The site on this bacterial DUF2442 domain-containing protein posed a mixed chemical problem. An antibody Fv had to cover exposed tyrosines, prolines and leucines while accommodating the acidic and basic side chains around them.

Target sequence: MNPRVVEAVCHDNLTISLTFSNGERRKFDVRPYLQYPVYTPLASVPYFLQGKASHGTVEWPNEEDFCPDTLYLESVPDMNSPLGNAA

Starting design: VH: QVQLVQSGAEVKKPGASVKVSCKASGYTFTRGFTSWVRQAPGQGLEWMGVIDPRGKVYYAQKLQGRVTMTTDTSTSTAYMELRSLRSDDTAVYYCARHTHGFRIVWGQGTTVTVSS VL: DIQMTQSPSSLSASVGDRVTITCRASEDIRILLSWYQQKPGKAPKLLIYAADSLQTGVPSRFSGSGSGTDFTLTISSLQPEDFATYYCQQPSGTRTFGQGTKLEIK

Modelled complex:
């Protein structure tokens, strides 16, 4: 079972800094997913910035979310994190 | 390498249903989105819907009530069923799947002909 | 519904040419615009997403630009394998494609 999101910070450039349950810090880009109608509201930066960690994923006010496995498997290591530097 | 192999061509009468399969080889659906797109003869592309890795579905508004999209993770197969067929449903039906690294793989297409 | 209008409907060009195809949305769609390539008898291929982001594996001679209602796909130096039909697509709401631009060899 892949780690789950415990912290999330959404950024103006449509990326999310994620902290996972195993301590990993990763960055996720939502722009490729804007091709799916469910995610098109996230193209609005004021709305996107309202995303928060919830139930092992990231959720927005109108109940948009991502599959938790997508967030882990399709994110990249955050090179500024202690875990990324230890590698 | 992931390949998507779709079921064979279908000829149907108005009012019938069709179920098109899309089997992924060499990889599971647990991490990808599956989209369905169709193209009527001589026409552009028309999006039909998408199913996410958890099985959540999002359908084109015009097809609401007539379409069902499902996946079977044990066989790595996605299905699209279109009911109450009309002659303007004649098209080539494509599945597409996002894989690791946001790579997109397409099936070869399934021709569905609806004629009385 | 959001209507997508492509221009031109067809275009003849030579290998090495710079080619520009445009797409206009009937209302503001921000950056929500994709470009697809399709060859006869083949499935479509995504080239550009989010107006200007190049899909993995697509050659750098392809580029997209625009926001709001006016969008452009550019091929900087046309290659023999680029002769195809190109579609723009907005993914919001009803998810509509443009009618296509057929790019033919001169």
């Amino acid at each position: 079972m892949n780690p789950r999101v415990v912290e999330a910070v959404c950024h103006d450039n449509l990326t999310i800094s994620l902290t996972f349950s195993n301590g990993e810090r990763r960055k996720f880009d939502v722009r490729p997913y804007l091709q799916y109608p469910v995610y098109t509201p996230l193209a609005s930066v004021p709305y996107f910035l309202q995303g928060k960690a919830s139930h092992g994923t990231v959720e927005w006010p109108n109940e948009e979310d991502f599959c938790p496995d997508t967030l882990y498997l399709e994110s990249v290591p955050d090179m500024n994190s202690p875990l990324g530097n230890a590698a | 390498q992931v390949q998507l192999v779709q079921s064979g061509a279908e000829v149907k009468k108005p009012g019938a249903s069709v179920k098109v399969s899309c089997k992924a080889s060499g990889y599971t659906f647990t991490r990808g989105f599956t989209s369905w797109v169709r193209q009527a003869p001589g026409q552009g592309l028309e999006w039909m819907g998408v199913i996410d890795p958890r099985g959540k579905v999002y359908y084109a508004q015009k097809l609401q009530g007539r379409v069902t999209m499902t996946t079977d993770t044990s066989t790595s197969t996605a299905y699209m069923e279109l009911r109450s067929l009309r002659s303007d449903d004649t098209a080539v039906y494509y599945c597409a799947r996002h894989t690791h690294g946001f790579r997109i793989v397409w099936g070869q297409g399934t021709t569905v002909t609806v004629s009385s | 519904d959001i209507q997508m209008t492509q221009s031109p409907s067809s275009l003849s060009a030579s290998v090495g040419d710079r080619v520009t195809i445009t797409c206009r949305a009937s209302e503001d769609i921000r950056i929500l615009l994709s470009w697809y390539q399709q060859k006869p008898g083949k499935a479509p291929k995504l080239l550009i997403y989010a107006a200007d982001s190049l899909q993995t594996g697509v050659p750098s001679r392809f580029s997209g630009s625009g926001s709001g209602t006016d969008f452009t796909l550019t091929i900087s130096s046309l290659q023999p394998e680029d002769f195809a039909t190109y579609y723009c697509q907005q993914p919001s709401g009803t998810r509509t494609f443009g009618q296509g631009t057929k790019l033919e060899i001169k």

Residues are numbered sequentially along each chain, without an antibody numbering scheme. All structures and binding changes were computed, not measured, and each outcome reflects how a structure prediction model rated that variant's interface.

## Design 1: heavy-chain 98

Arginine in place of heavy-chain His98 made predicted binding far weaker. In CDR-H3, the histidine had hydrogen-bonded to target Gln35 and Tyr36 and packed against that tyrosine. The variant had no reliable pose, suggesting that a long, charged side chain could not substitute for the compact ring.

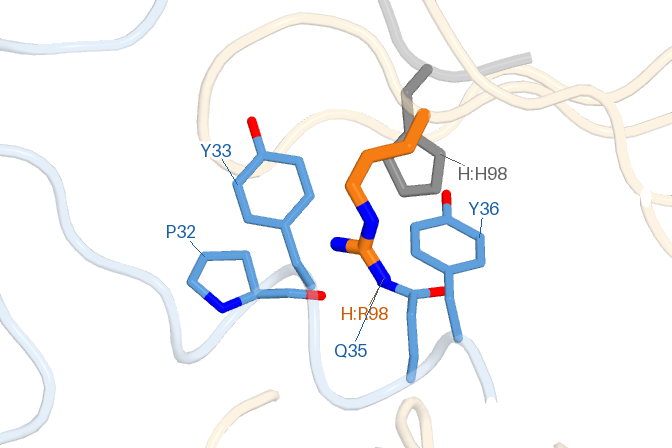
Arginine in place of heavy-chain His98, overlaid on the parent's pose near target Gln35 and Tyr36, with the old side chain gray, the new one orange and the target blue. The close-ups each come from a single predicted structure, whose polar contacts are dashed; the text follows the consensus of the predictions, so the two can differ.

## Design 2: heavy-chain 29, 31 and 98

Tyrosine in place of heavy-chain Phe29, glycine in place of Arg31 and arginine in place of His98 ranked far lower. In CDR-H1, Arg31 had rested against target Leu73, while Phe29 had no consistent contact. Arg98 had been very damaging alone, so this revealed little about the other mutations.

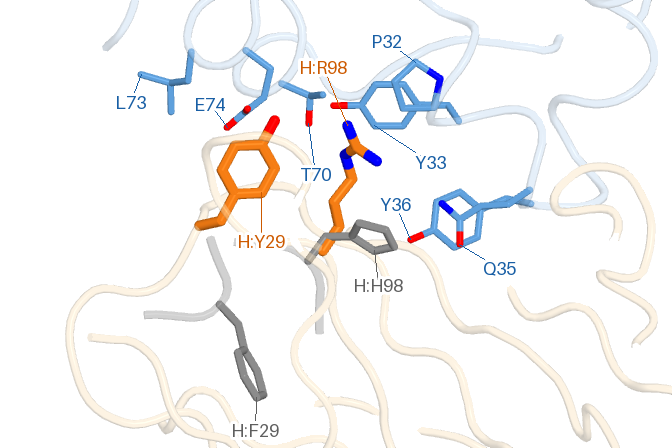
Heavy-chain Arg98 and Tyr29, overlaid on the parent's pose near target Gln35, Tyr36 and Leu73.

## Design 3: heavy-chain 29

On its own, tyrosine in place of heavy-chain Phe29 was computed to be unfavorable, and the pose became uncertain. With no steady target contact to lose, the contacts offered no explanation.

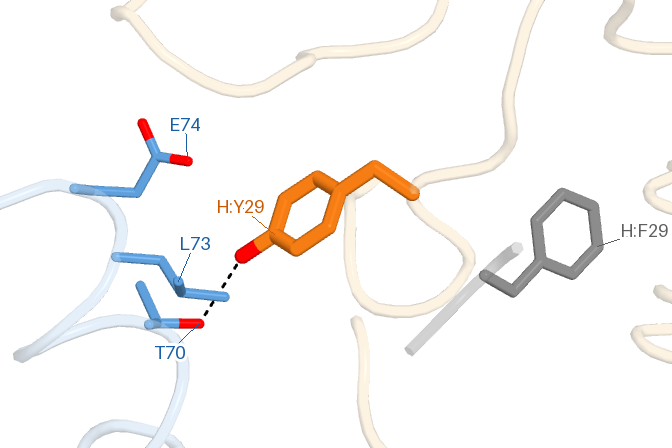
Tyrosine in place of heavy-chain Phe29, with target Thr70, Leu73 and Glu74.

## Design 4: heavy-chain 99, light-chain 53 and 91

Valine in place of heavy-chain Thr99, with arginine in place of light-chain Ser53 and glutamate in place of Pro91, was predicted to be very damaging. Thr99 had only grazed target Glu74, but Ser53 had hydrogen-bonded to target Arg31, and Pro91 had lain against target Gln35 and Thr40. Repulsion between arginines or burial of the glutamate could each explain why no dependable pose emerged.

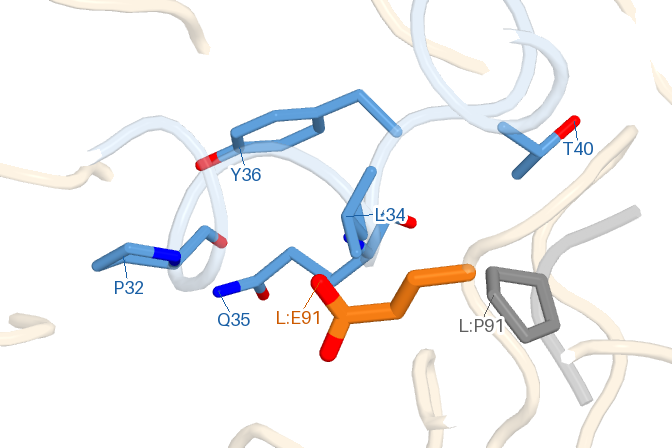
Light-chain Glu91, overlaid on the parent's pose near target Gln35 and Thr40.

## Design 5: light-chain 49

Asparagine in place of light-chain Tyr49 left predicted binding about the same. The framework tyrosine had packed against target Arg31 and Pro32, which asparagine only brushed, so that packing appeared dispensable. The parent was retained.

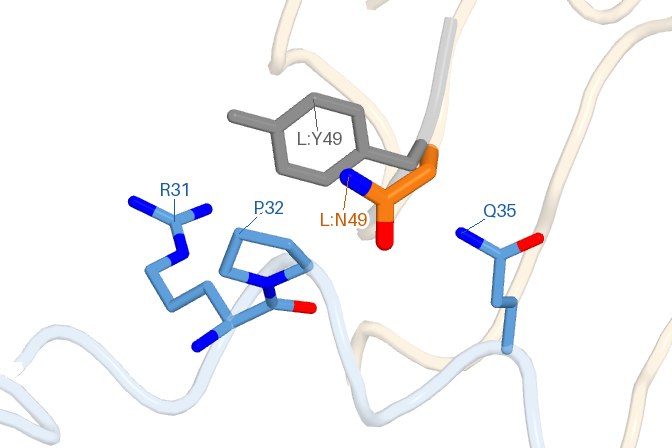
Asparagine in place of light-chain Tyr49, with target Arg31, Pro32 and Gln35.

## Design 6: light-chain 92

Valine in place of light-chain Ser92 was expected to hurt. The CDR-L3 serine had sat against target Thr40, and the valine variant could not be placed confidently. Either added bulk or the missing hydroxyl might have been responsible.

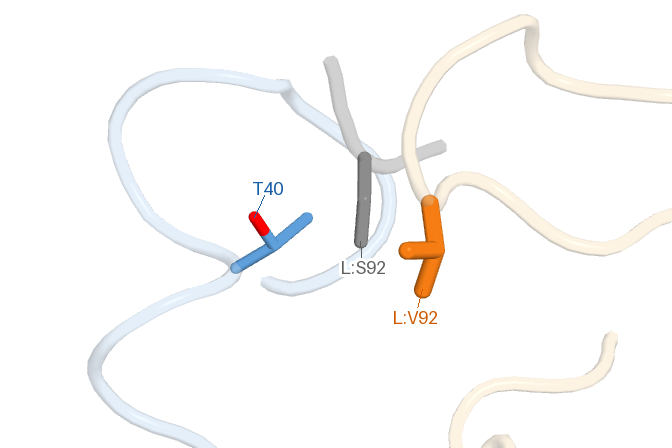
Valine in place of light-chain Ser92, beside target Thr40.

## Design 7: light-chain 92

Threonine in place of light-chain Ser92 ranked lower, again without a settled pose. Since threonine kept a hydroxyl, crowding by a branched side chain near target Thr40 became the likelier explanation.

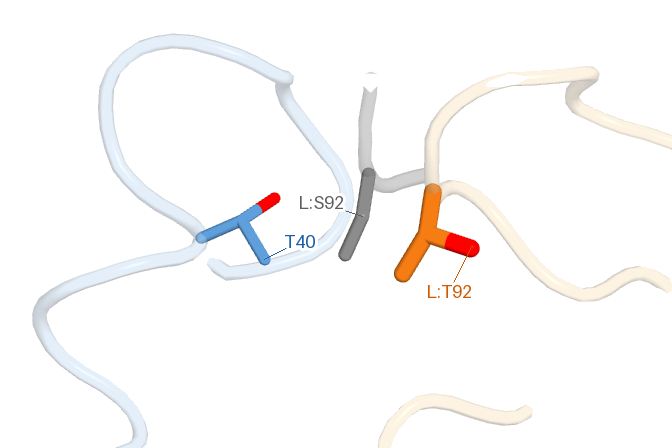
Threonine in place of light-chain Ser92, beside target Thr40.

## Design 8: heavy-chain 58, light-chain 92

Serine in place of heavy-chain Tyr58 and glycine in place of light-chain Ser92 were predicted to be tolerated. Tyr58's packing on target Val38 faded to a light touch, and Gly92 lost the Thr40 contact. Position 92 seemed to accept shrinking more readily than growth, but the parent stood.

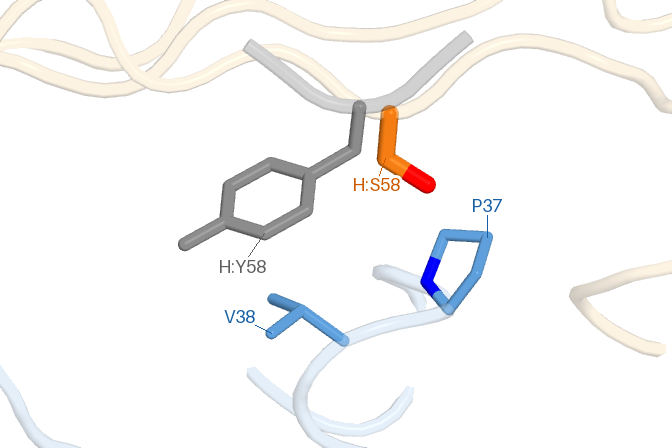
Serine in place of heavy-chain Tyr58, with target Pro37 and Val38.

## Design 9: heavy-chain 101, light-chain 52 and 92

With alanine in place of heavy-chain Gly101, serine in place of light-chain Asp52 and asparagine in place of Ser92, predicted binding was much weaker. Gly101's backbone had hydrogen-bonded to target Glu74, whereas Asp52 had no lasting contact. A strained CDR-H3 backbone or crowding at position 92 might explain the uncertain pose, but neither was isolated.

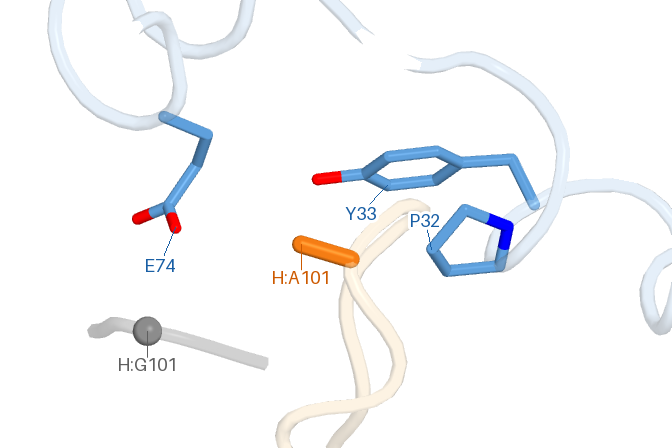
Heavy-chain Ala101, overlaid on the parent's pose near target Pro32, Tyr33 and Glu74.

## Design 10: heavy-chain 33 and 35, light-chain 49

Isoleucine in place of heavy-chain Phe33, threonine in place of Ser35 and histidine in place of light-chain Tyr49 ranked level with the parent, which was kept. Ile33 still packed against target Tyr33, Tyr36 and Tyr39, suggesting that an aliphatic group could serve there. Thr35 remained marginal and His49 disengaged. Heavy-chain Thr30 gained contacts with target Asp69 and Thr70, while Gly101 lost its bond to Glu74.

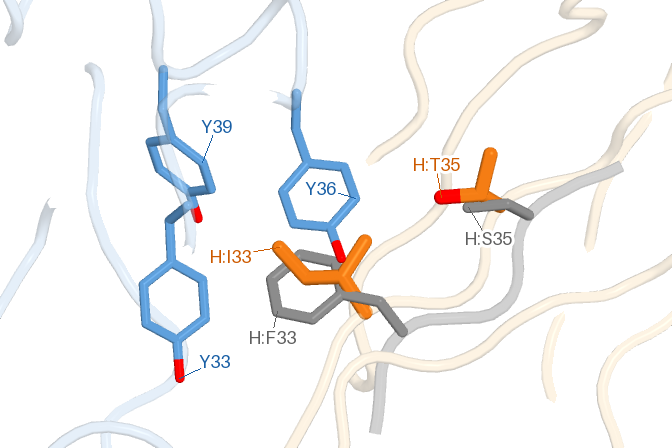
Heavy-chain Ile33 and Thr35, with target Tyr33, Tyr36 and Tyr39.

## Design 11: heavy-chain 53 and 100, light-chain 31

Tyrosine in place of heavy-chain Pro53, leucine in place of His100 and phenylalanine in place of light-chain Ile31 made predicted binding stronger. In CDR-H2, proline had packed only on target Cys67; tyrosine also reached Phe66 and hydrogen-bonded to Asp65, although heavy-chain Lys56 lost its salt bridge to that aspartate. Leu100 settled against target Leu73, and Phe31 in CDR-L1 covered target Leu14, Leu34 and Ala43, where their predecessors had made only glancing contacts. Broader nonpolar burial probably helped, though no single mutation could be credited. This became the parent.

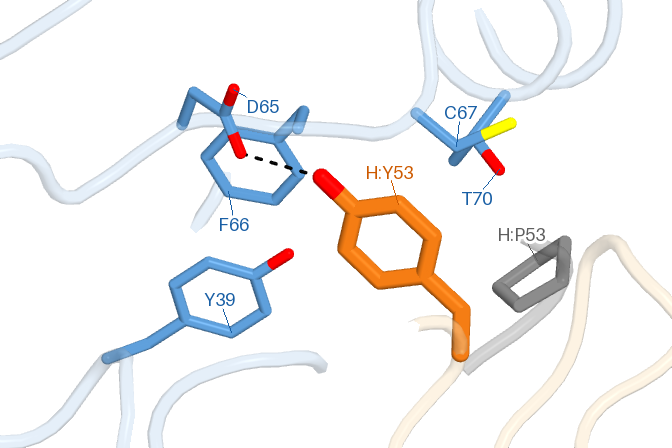
Tyrosine in place of heavy-chain Pro53, with target Asp65, Phe66 and Cys67.

## Design 12: heavy-chain 102, light-chain 49

Leucine in place of heavy-chain Phe102 and lysine in place of light-chain Tyr49 were computed to be strongly unfavorable. Phe102 had packed on target Pro32 and Tyr33, its backbone bonded to Glu74. No reliable pose remained. Since position 49 had tolerated asparagine and histidine, a positive charge beside target Arg31 was a plausible but unproven cause.

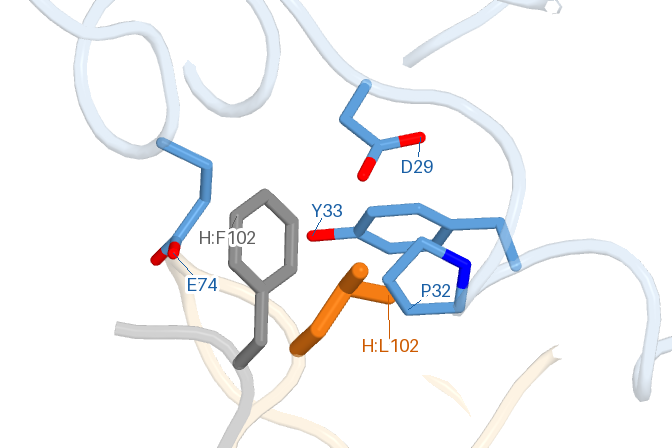
Heavy-chain Leu102, overlaid on the parent's pose near target Pro32, Tyr33 and Glu74.

## Design 13: heavy-chain 31, light-chain 30

Glycine in place of heavy-chain Arg31 and glutamine in place of light-chain Arg30 were predicted to be advantageous. Gly31 gave up packing on target Leu73 and a salt bridge to Asp69, but neighboring Phe29 now packed against target Thr70 and Leu73. Light-chain position 30 stayed peripheral. Glycine may have let CDR-H1 settle closer, though the mutations were not separated. Both were carried forward.

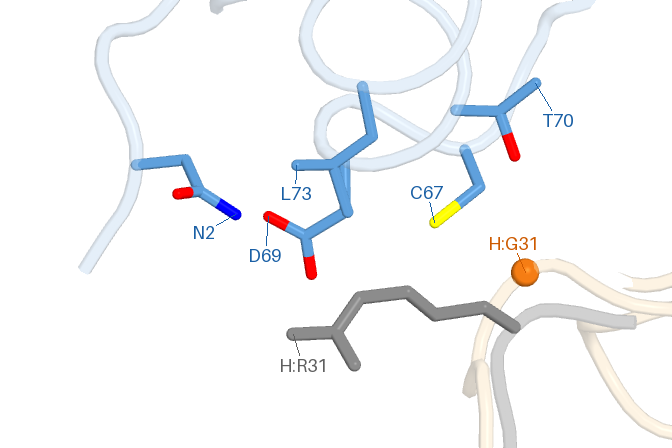
Glycine in place of heavy-chain Arg31, with target Asp69, Thr70 and Leu73.

## Design 14: heavy-chain 58 and 99, light-chain 91

Methionine in place of heavy-chain Tyr58, tryptophan in place of Thr99 and leucine in place of light-chain Pro91 ranked far below the parent. Tyr58 had covered target Pro37 and Val38, and Pro91 had met Gln35. Tryptophan might have crowded CDR-H3 near target Glu74, but without a trustworthy pose the cause stayed open.

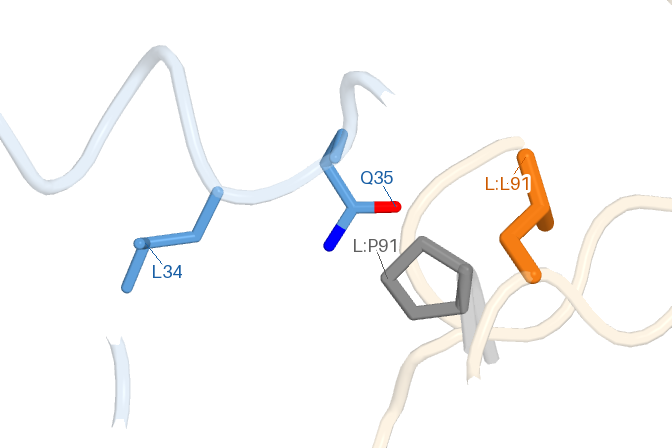
Leucine in place of light-chain Pro91, with target Leu34 and Gln35.

## Design 15: heavy-chain 102

Asparagine in place of heavy-chain Phe102 was expected to help. It gave up packing on target Tyr33 but kept the Pro32 contact and the backbone bond to Glu74, and heavy-chain His98 now reached Pro32 too. A smaller, polar residue perhaps let CDR-H3 seat better beside the glutamate. This design became the parent.

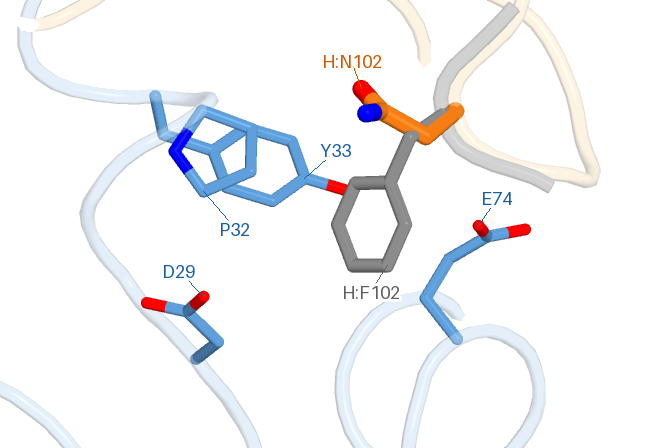
Asparagine in place of heavy-chain Phe102, with target Pro32, Tyr33 and Glu74.

## Design 16: heavy-chain 33 and 58

Predicted binding weakened with arginine in place of heavy-chain Phe33 and histidine in place of Tyr58. Arg33 gained a hydrogen bond to target Tyr39, but neither new residue packed on Val38, and heavy-chain Tyr53 lost its hold on target Asp65 and Phe66. Position 58 had accepted serine earlier, so a charge amid the target's tyrosines was the likelier problem.

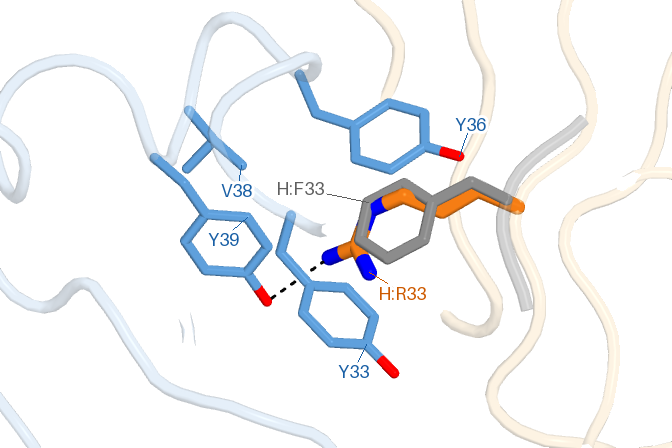
Arginine in place of heavy-chain Phe33, with target Tyr36, Val38 and Tyr39.

## Design 17: heavy-chain 29

In this parent, tyrosine in place of heavy-chain Phe29 was computed to be roughly neutral. Packing on target Thr70 disappeared, while light-chain Asp52 gained a salt bridge to target Arg31. The mutation's cost apparently depended on its background, and it was not adopted.

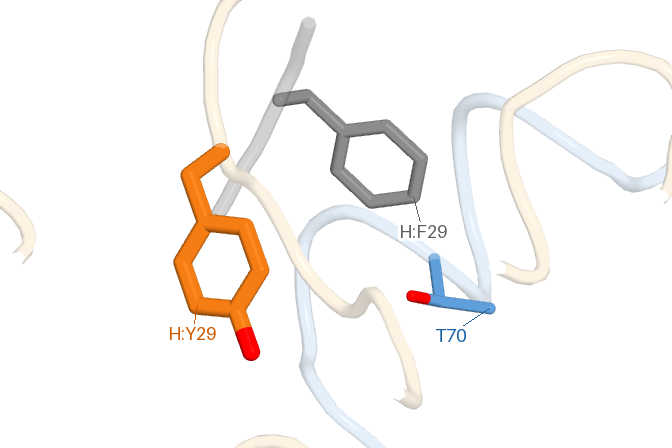
Tyrosine in place of heavy-chain Phe29, with target Thr70.

## Design 18: light-chain 91

Tyrosine in place of light-chain Pro91 ranked higher and was kept. Proline had packed only against target Gln35, whereas tyrosine also reached Leu34. Its broad ring probably buried more of that nonpolar surface.

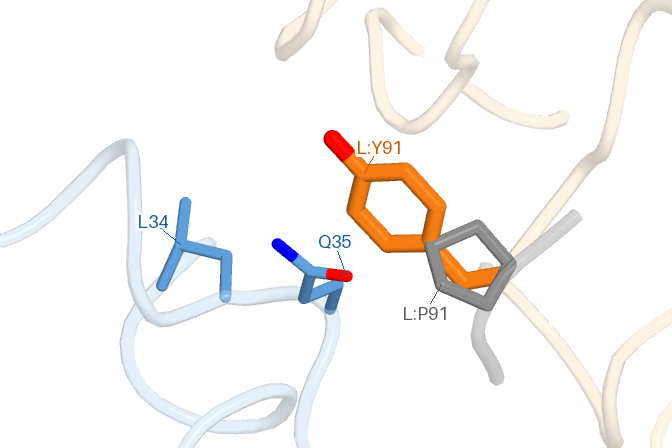
Tyrosine in place of light-chain Pro91, with target Leu34 and Gln35.

## What the predictions favored

Design 18 was the best overall, ranking far above the start with a confidently modelled interface. It carried heavy-chain Gly31, Tyr53, Leu100 and Asn102, and light-chain Gln30, Phe31 and Tyr91.

Final design: VH: QVQLVQSGAEVKKPGASVKVSCKASGYTFTGGFTSWVRQAPGQGLEWMGVIDYRGKVYYAQKLQGRVTMTTDTSTSTAYMELRSLRSDDTAVYYCARHTLGNRIVWGQGTTVTVSS VL: DIQMTQSPSSLSASVGDRVTITCRASEDIQFLLSWYQQKPGKAPKLLIYAADSLQTGVPSRFSGSGSGTDFTLTISSLQPEDFATYYCQQYSGTRTFGQGTKLEIK

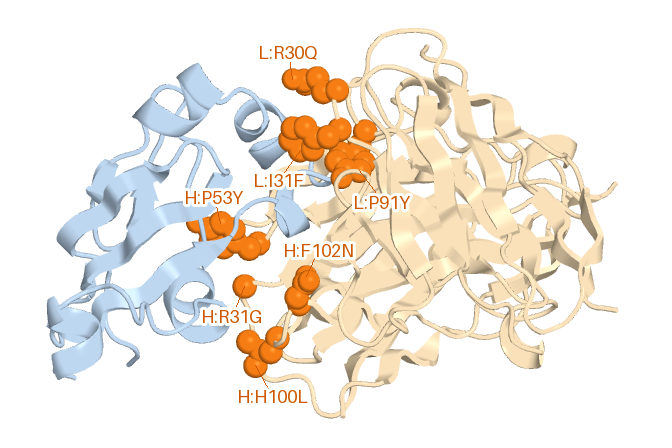
The final complex, with the target pale blue, the binder pale orange and the side chains that differ from the start as orange spheres.

At the center, the predictions favored heavy-chain His98 bonded to target Tyr36, with a hydrophobic residue at heavy-chain 33 against Tyr36 and Tyr39. Around that core, they favored aromatic rings at light-chain 31 and 91 over target Leu34, and heavy-chain Phe29 and Leu100 on target Leu73. The target's acids were met by heavy-chain Tyr53 and Arg54 at Asp65, and by the backbone of Gly101 and a small, polar Asn102 at Glu74. Light-chain Ser53 hydrogen-bonded to target Arg31, and light-chain Arg95 to Gln35 and Thr40.

The clearest things to avoid were arginine at heavy-chain 98 and branched side chains at light-chain 92. Less certainly, because they appeared only alongside other mutations, the predictions also disfavored positive charges at heavy-chain 33 and at light-chain 49 or 53, facing target Arg31.